The target was the plasmid replication, integration and excision activator from Nocardia. Its binding site spanned strands, loops and helical segments, combining hydrophobic side chains with charged ones.

Target sequence: MANDSKTPDIRKTFRFAVDFADFFREGLYQMGPVRPDLEYTGNPDRPGPQKRDELTGALVWKATVSDPGERNARRASYEVLLLSDTEPEPTTPEIAPGIRPIALKEVTVQPRVGGQGEFKYLTYTVRATGYATPPGSGNRSAGSSGAGKTAA

The starting design was a helical minibinder of 72 residues: MSKKEKIKKLMEEYMPEFKKEVKGKNLDAEELVELMFEGYVKFLKKRGKEPKVDADQREAAEEVFDEFLKEQ

Computed backbone of the complex, before any changes:
């Protein structure tokens, strides 16, 4: 009966707020479309409802990104999560088919452990509430009621 | 000394306090990483330093935590 020695109220859902440009030194490049993050139902032909974020309750969307500022190849490509009750709309044009430079707003990172067994390493779950105008584009307006679509 | 190396040295200064805090607790790797970051932020605030997570902090934390995991 020694389980009470644990401190299960440790904030396992701790999310650390970061400035996008500070954390992603070379920005991010989105590969492919943003898509809803769906519950698995046990039947791949019948996807479940879209997941909701356990802390905020918002619908969860996902996008695959390439992180050119990351020097470790194991950490250079991953999914980011977008927390929004409406489908996020990118603020930047594609620079090639299916590839666009992006910036994210209201970014949090949650430290995680990647890898398996003896090959574990530090990684992060990246969450944001939507797209932002990339730094230095000279573009403006982040309308509070709608997603920005302004090109960088 | 580079900014990343300065940050790494400061994180390494914190790590003995973290190791004492978690000693004897049966925590999984996810709990350890969250506690380490939470404790490091408190460590910085006590020294009048503003916590900031940027690319240099990412690199320093990666090196420090990966080394800690090897010791487990």
């Amino acid at each position: 009966m020694a389980n009470d020695s644990k401190t299960p109220d440790i904030r396992k859902t701790f999310r650390f707020a970061v400035d996008f440009a500070d954390f992603f030194r070379e920005g991010l490049y989105q590969m492919g479309p943003v898509r809803p993050d769906l519950e698995y139902t046990g039947n791949p032909d019948r996807p479940g409802p879209q997941k909701r974020d356990e802390l905020t309750g918002a619908l969860v969307w996902k996008a695959t990104v390439s992180d050119p500022g990351e020097r470790n190849a194991r950490r250079a490509s991953y999914e980011v999560l977008l927390l929004s009750d409406t489908e996020p709309e990118p603020t930047t044009p594609e620079i090639a088919p299916g590839i666009r430079p992006i910036a994210l707003k209201e970014v949090t990172v949650q430290p995680r452990v990647g890898g398996q067994g003896e090959f574990k390493y530090l990684t992060y779950t990246v969450r944001a509430t939507g797209y932002a105008t990339p730094p230095g584009s000279g573009n403006r307006s982040a309308g509070s009621s709608g997603a920005g679509k302004t090109a960088a | 000394m580079s900014k990343k190396e300065k940050i790494k040295k400061l994180m390494e200064e914190y790590m003995p306090e973290f190791k004492k805090e978690v000693k004897g607790k049966n925590l999984d790797a996810e709990e350890l990483v969250e506690l380490m970051f939470e404790g490091y932020v408190k460590f910085l605030k006590k020294r009048g330093k503003e916590p900031k997570v940027d690319a240099d902090q990412r690199e320093a934390a990666e090196e420090v935590f990966d080394e800690f995991l090897k010791e487990q």

All structures and effects on binding described here were computed rather than measured.

At the start, the binder's second helix lay against target Phe16, Pro111, Val113 and Leu122. The following loop met target Phe16, Val18, Asp22 and Phe23, and the third helix formed salt bridges with target Arg25, Asp67, Glu70, Arg71 and Arg75. Each trial mutated the best design so far, called the reference, and was compared with it.

Trial 1 changed binder Arg58 to Leu, and the predicted binding verdict was strongly unfavorable. From the third helix, arginine had packed against target Phe23, hydrogen-bonded to its backbone and formed salt bridges with target Asp67 and Glu70. Leucine rested against target Phe23 and Tyr124 but could make none of those polar bonds, which probably explained the loss. Binder Ala55 also lost its backbone hydrogen bond to target Asp22. Arginine stayed.

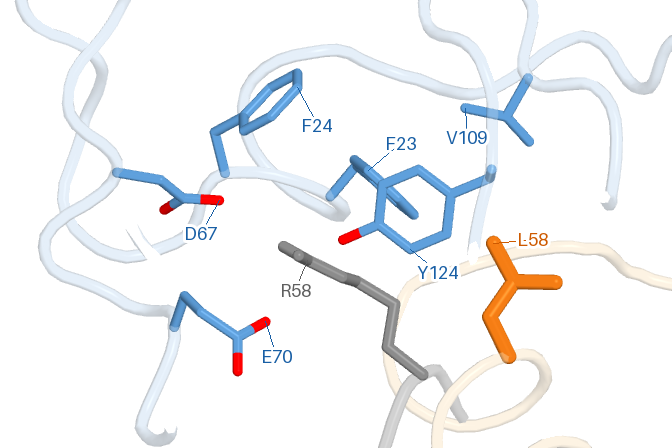
Binder Arg58 to Leu, with the old side chain in gray, the new one in orange, and target residues including Phe23, Asp67, Glu70 and Tyr124 in blue. Here and below, any dashes link polar atoms that lie close in one sampled model; the text goes by what most predictions agree on, which may be fewer bonds.

With Lys9 to Ile in place in trial 2, the binder roughly matched the reference in predicted binding. Neither side chain made steady contact with the target from this first-helix position, so the lost charge apparently mattered little. The mutation was not kept.

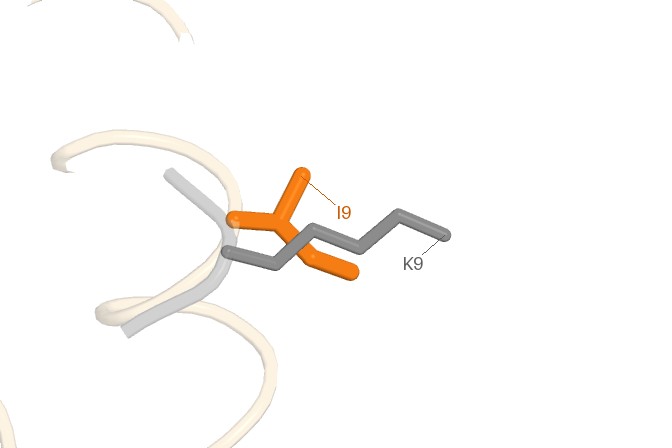
Binder Lys9 to Ile, with no target residue close enough to draw.

Trial 3, Lys45 to Glu in the binder, left predicted binding about as it was. This second-helix position had no steady target partner with either charge. Elsewhere, binder Glu59 traded its salt bridge with target Arg71 for one with Arg25, among other small shifts. The starting design remained the reference.

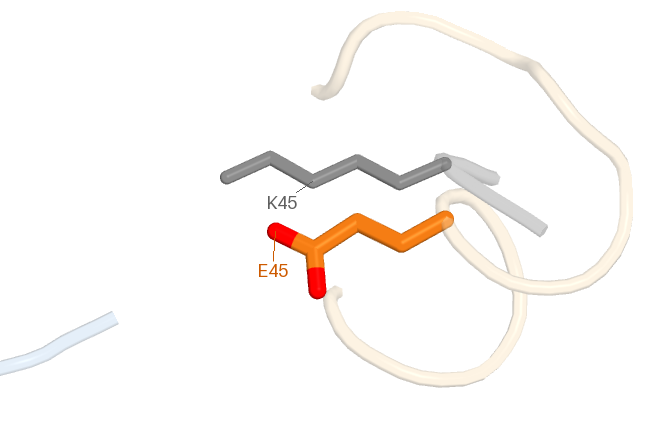
Binder Lys45 to Glu, with no target residue within drawing range.

For trial 4, which combined binder Glu31 to Trp, Lys52 to Tyr, Asp54 to Ile and Glu62 to Trp, the computed verdict was unfavorable. Binder Trp31 reached target Ile10, while Trp62 exchanged polar bonds with target Asn72 and Arg75 for packing against Leu122. In the binder's loop, Tyr52 only grazed the target, and Ile54 lost the aspartate's contact with target Asp22. The added hydrophobic contact seemingly did not repay these losses, though no single mutation could be blamed. All were discarded.

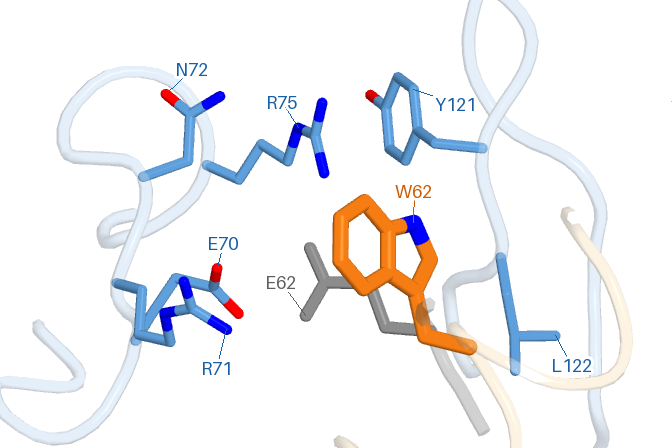
Binder Glu62 to Trp near target Glu70, Asn72, Arg75 and Leu122.

Carrying Glu34 to Lys, Val53 to Met, Asp56 to Asn and Asp66 to Asn, the binder of trial 5 was predicted to outperform the reference. The longer, flexible Met53 in the binder's loop kept contact with target Phe16 and Phe23 and extended to Val109 and Tyr124, plausibly filling that hydrophobic patch better. Binder Lys34 hydrogen-bonded to the backbone of target Arg11. Binder Asn66 gave up a salt bridge with target Arg75 to lie against Tyr121 and Leu122 and bond to the latter's backbone, while binder Asn56 lost the bridge to target Arg25. The credit could not be divided, and all four mutations entered the new reference.

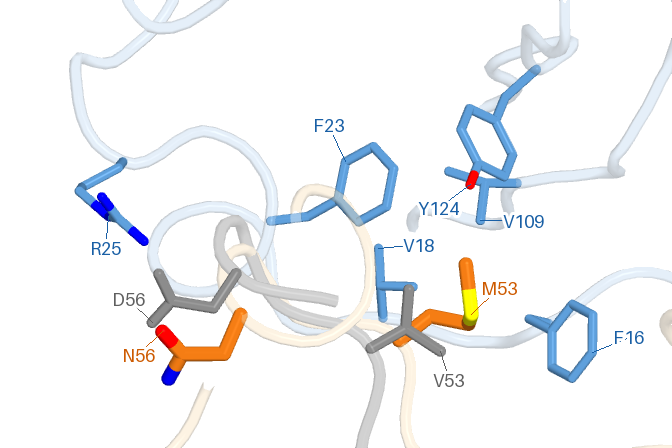
Binder Val53 to Met and Asp56 to Asn with target Phe16, Phe23, Arg25, Val109 and Tyr124.

In trial 6, Lys34 to Ser, Ala55 to Val, Ala61 to Val and Leu69 to Phe in the binder greatly weakened predicted binding. Binder Ser34 and Val55 lacked their predecessors' hydrogen bonds to the backbones of target Arg11 and Asp22, and binder Asn66 lost its bond to target Leu122. The binder's larger Val61 and Phe69 hardly met the target. Losing backbone bonds across the site was a likely cause, and the reference stood.

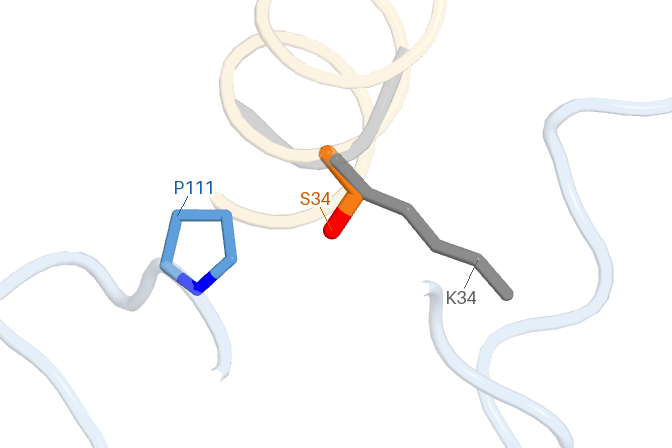
Binder Lys34 to Ser near target Pro111, with the old binder laid onto the new pose.

Trial 7 introduced binder Lys34 to Gln, Phe37 to Arg, Met53 to Phe and Arg58 to Ile, and the predicted verdict was strongly unfavorable. The binder could not be placed reliably, so only the old contacts offered clues. Binder Phe37 had sat against target Phe16, Pro111 and Leu122, probably a poor setting for a charge, and isoleucine could not supply the polar bonds of binder Arg58. Nothing was carried forward.

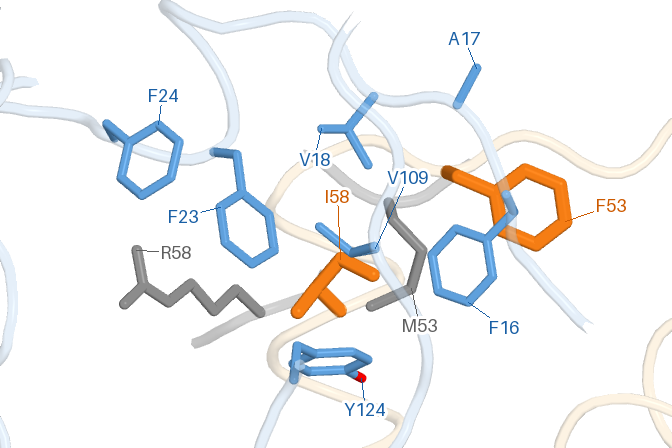
Binder Arg58 to Ile and Met53 to Phe with target Phe16, Val18, Phe23 and Tyr124.

With Glu30 to Trp, Val33 to Met, Arg58 to Phe and Phe65 to Met, the binder of trial 8 fell far below the reference in predicted binding. Its position on the target was again uncertain. Phenylalanine could not reproduce the salt bridges of binder Arg58, and larger side chains at binder positions 30 and 33 may have crowded the target strand around Val113. The set was dropped.

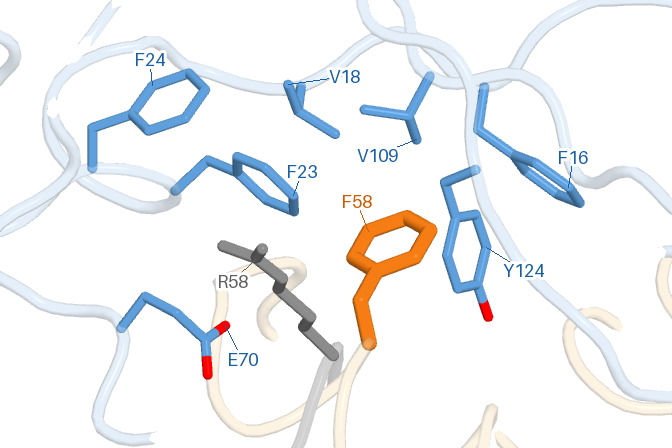
Binder Arg58 to Phe with target Phe23, Phe24, Glu70 and Tyr124.

Trial 9, Glu30 to Leu, Val33 to Met, Met53 to Val and Glu62 to Asp in the binder, sharply weakened modelled binding. Binder Leu30 lost the hydrogen bond to the backbone of target Val113, and Met33 packed against target Leu122 in place of Val113. Restoring valine at binder position 53 gave up target Val109 and Tyr124, whereas binder Asp62 preserved the bridge to target Arg75. A poorer fit at both the strand and the hydrophobic patch seemed likely, and the reference was retained.

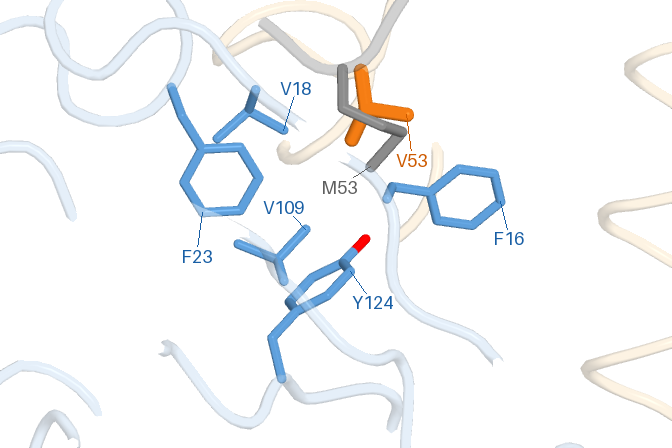
Binder Met53 to Val among target Phe16, Val18, Phe23, Val109 and Tyr124.

For binder Ala29 to Glu, Glu38 to Trp, Ala55 to Asp and Ala61 to Val in trial 10, the computed verdict was strongly unfavorable. Yet binder Glu29 and Asp55 gained salt bridges with target Lys120 and Arg25, and binder Trp38 settled against target Ile10 and Phe14. Binder Val61 stayed marginal, and Leu69 slipped off target Leu122. These contacts did not explain so large a decline, a reminder that extra contacts need not mean a better design. None of the mutations was kept.

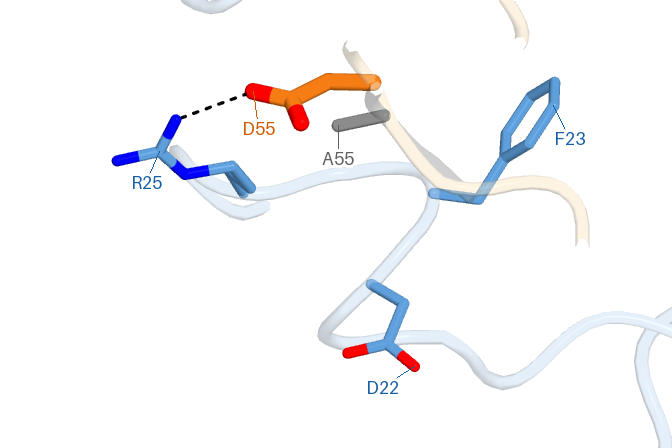
Binder Ala55 to Asp beside target Asp22, Phe23 and Arg25.

With Lys42 to Glu in trial 11, the binder was predicted to perform about as well as the reference. Like binder position 45 on the same helix, this position had no steady target contact before or after, which probably explained its tolerance of a charge reversal. Lysine was retained.

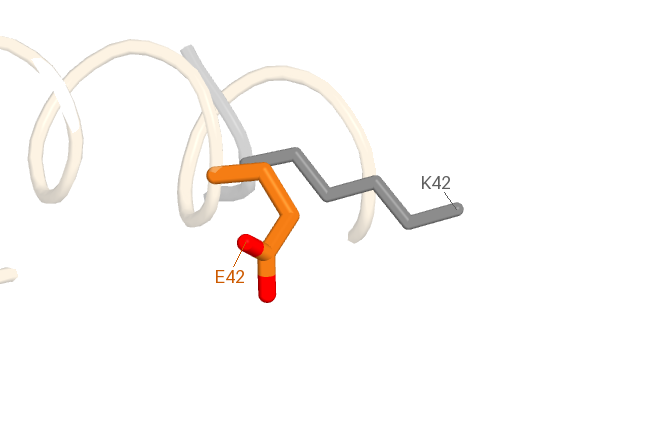
Binder Lys42 to Glu, with no target residue near enough to show.

In trial 12, Ala29 to Val, Lys34 to Leu, Glu38 to Leu and Phe65 to Leu in the binder left predicted binding essentially unchanged. Binder Leu34 replaced a hydrogen bond with packing against target Ile10, Arg11, Phe14 and Pro111. Binder Leu38 met target Phe14, Leu65 met target Leu122, and Val29 kept the alanine's partners. Meanwhile, binder Val33 lost target Pro111 and Arg112. Gains and losses may have cancelled, and the reference did not change.

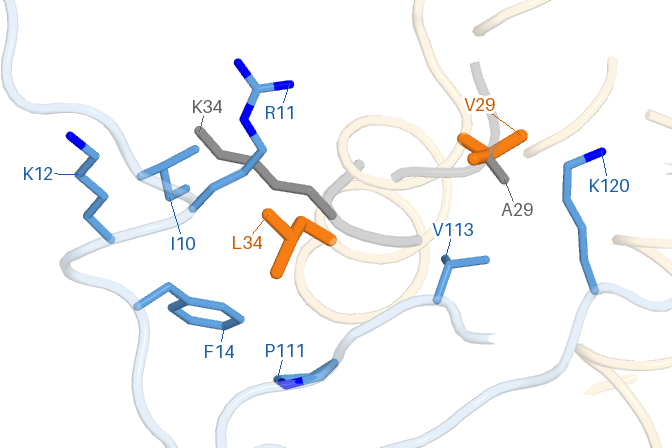
Binder Lys34 to Leu and Ala29 to Val with target Ile10, Arg11, Phe14, Pro111, Val113 and Lys120.

Trial 13 changed binder Arg58 to Met, and the predicted verdict was unfavorable. Long and flexible like arginine, methionine lay against target Phe23 and Tyr124. However, it lost the hydrogen bond to the target Phe23 backbone and had no charge to pair with target Asp67 and Glu70. Length and packing were apparently not enough, so arginine stayed.

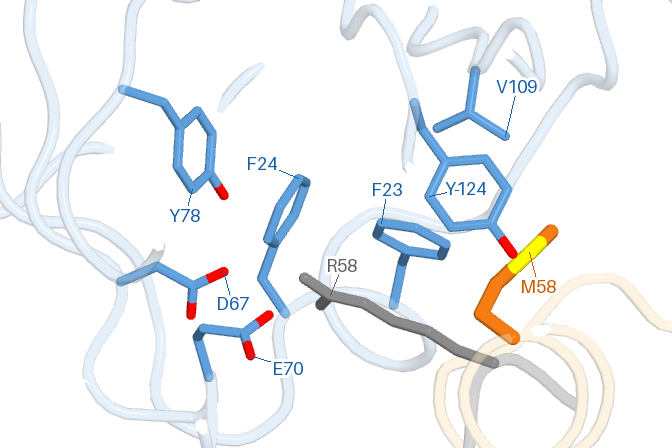
Binder Arg58 to Met near target Phe23, Asp67, Glu70 and Tyr124.

With Arg58 to Gln in trial 14, the binder underperformed the reference by a wide predicted margin. Although glutamine can donate hydrogen bonds, here it only packed against target Phe23 and Tyr124, and binder Asn66 also lost its bond to the target Leu122 backbone. Together with leucine and methionine, this suggested that the site favored arginine's combination of reach, charge and hydrogen bonding. The mutation was dropped.

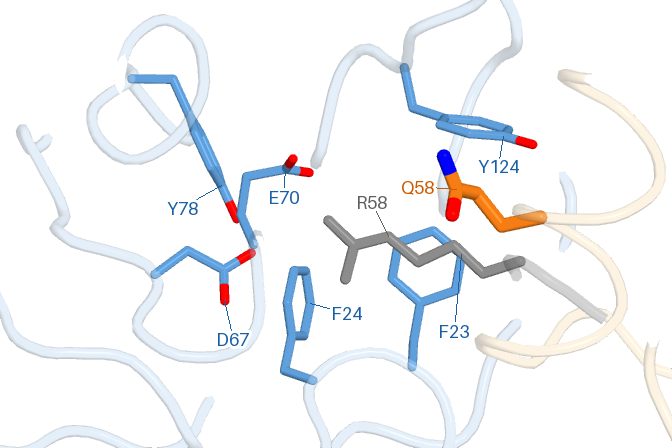
Binder Arg58 to Gln near target Phe23, Asp67, Glu70, Tyr78 and Tyr124.

Trial 15, Glu30 to Ser in the binder, left modelled binding much as it was. Glutamate had rested on target Val113 and hydrogen-bonded to its backbone, whereas the short serine only brushed it. That bond therefore appeared dispensable, although the reference kept its glutamate.

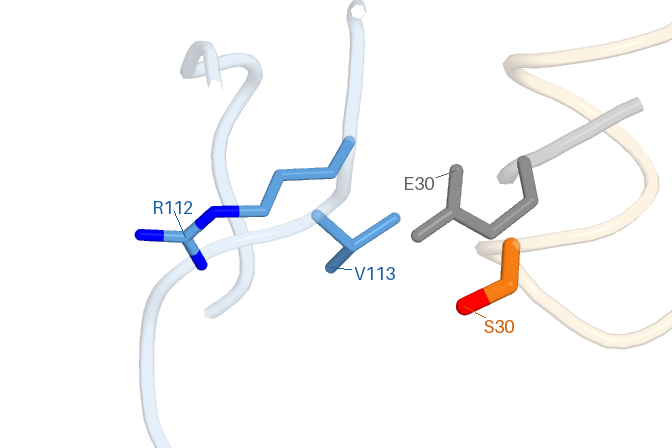
Binder Glu30 to Ser beside target Arg112 and Val113.

For trial 16, with binder Val33 to Met, Glu38 to Asp, Asp54 to Pro and Glu59 to Leu, the computed verdict was strongly unfavorable. No reliable arrangement of the complex emerged. Leucine could not maintain the bridges from binder position 59 to target Arg25 and Arg71, proline may have distorted the binder's loop, and methionine may have fitted poorly along target Pro111 to Val113. These possibilities could not be separated, and the set was discarded.

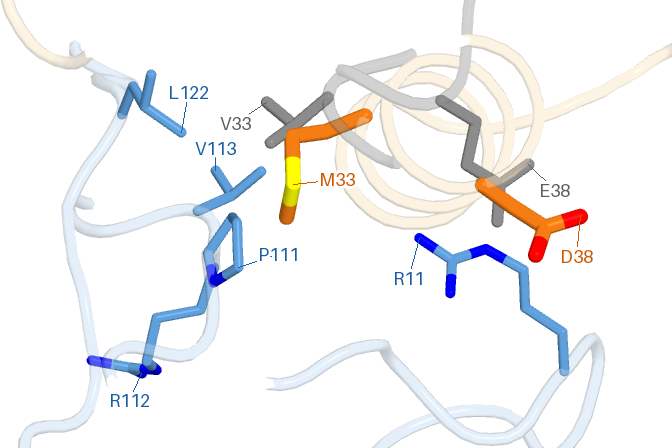
Binder Val33 to Met and Glu38 to Asp with target Arg11, Pro111, Arg112, Val113 and Leu122.

With Glu62 to Ala in trial 17, the binder was predicted to outperform the reference. The mutation removed a salt bridge from the third helix to target Arg75, and alanine scarcely reached target Leu122. Nearby, binder Phe65 settled onto target Leu122 as Leu69 moved to target Lys120, and farther away binder Val41 gained target Phe14. The benefit was probably indirect, with a small, helix-favoring residue letting its neighbors seat better or avoiding the cost of partly burying a charge. This design became the reference.

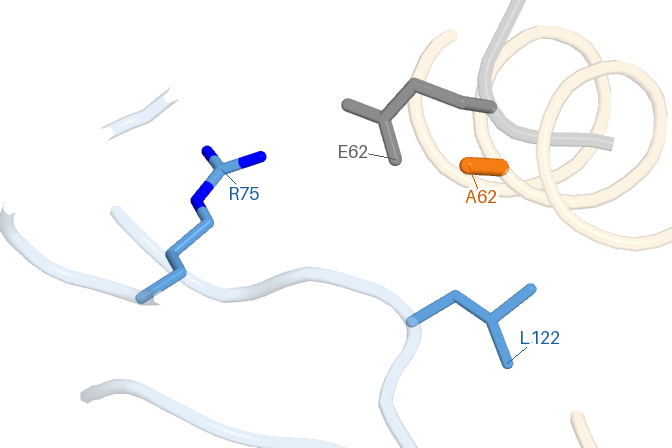
Binder Glu62 to Ala near target Arg75 and Leu122.

In trial 18, Lys25 to Glu, Leu35 to Ala, Phe37 to Leu and Ala61 to Lys in the binder greatly weakened predicted binding. Binder Leu37 kept target Pro111 and gained Phe14, but lost the ring's contacts with target Phe16 and Leu122. Binder Lys61 brought a charge near target Leu122 and Tyr124, Ala35 touched target Arg11, and binder Glu25 had no steady partner. Thinner hydrophobic packing may have contributed, as may the lost bond between binder Lys34 and target Arg11. The reference stood.

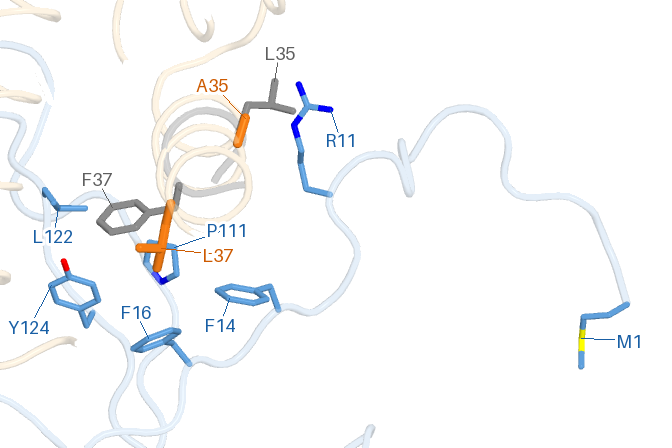
Binder Phe37 to Leu and Leu35 to Ala with target Arg11, Phe14, Phe16, Pro111 and Leu122.

Trial 19 changed binder Asp54 to Met, and the predicted verdict was strongly unfavorable. Aspartate had touched target Asp22, while methionine found no steady partner. That alone hardly explained the size of the effect. An aspartate just before a helix often caps it by accepting backbone hydrogen bonds, so this one may have steadied the start of the binder's third helix. It was retained.

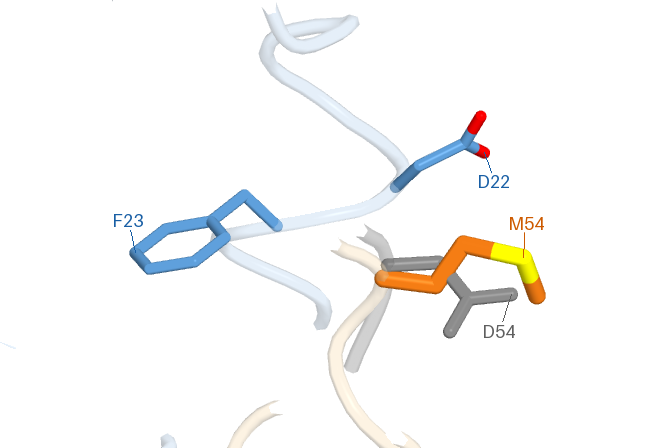
Binder Asp54 to Met beside target Asp22 and Phe23.

The best design overall came from trial 17. It carried Glu34 to Lys, Val53 to Met, Asp56 to Asn, Glu62 to Ala and Asp66 to Asn, had a confidently modelled interface, and was predicted to bind far better than the starting design.

Final sequence: MSKKEKIKKLMEEYMPEFKKEVKGKNLDAEELVKLMFEGYVKFLKKRGKEPKMDANQREAAAEVFNEFLKEQ

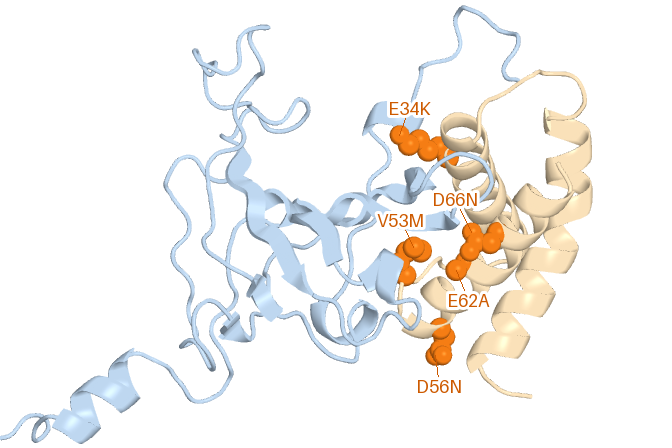
The whole final complex, with the target in pale blue, the binder in pale orange and the side chains that differ from the start as orange spheres.

Taken together, the predictions favored a hydrophobic binder face secured by well-placed polar groups. The clearest evidence, from single mutations, supported arginine at binder position 58, facing the target's Phe23 backbone and acidic Asp67, along with aspartate at binder position 54 and alanine over glutamate at 62. With support only from combined mutations, they favored a compact binder Val33 along target Pro111 to Val113, an aromatic Phe37 against target Phe16 and Leu122, and a long, nonpolar Met53 reaching target Tyr124. Similar evidence supported hydrogen bonds to the target backbone from binder Lys34, Asn66 and the backbone of Ala55.

The predictions argued against replacing binder Arg58 with a neutral side chain or Asp54 with a hydrophobic one, and every combination containing binder Met33 or a larger residue at position 61 fared much worse. The single mutations at binder positions 9, 30, 42 and 45 made little difference. Added bulk and extra salt bridges offered no dependable gain in predicted binding.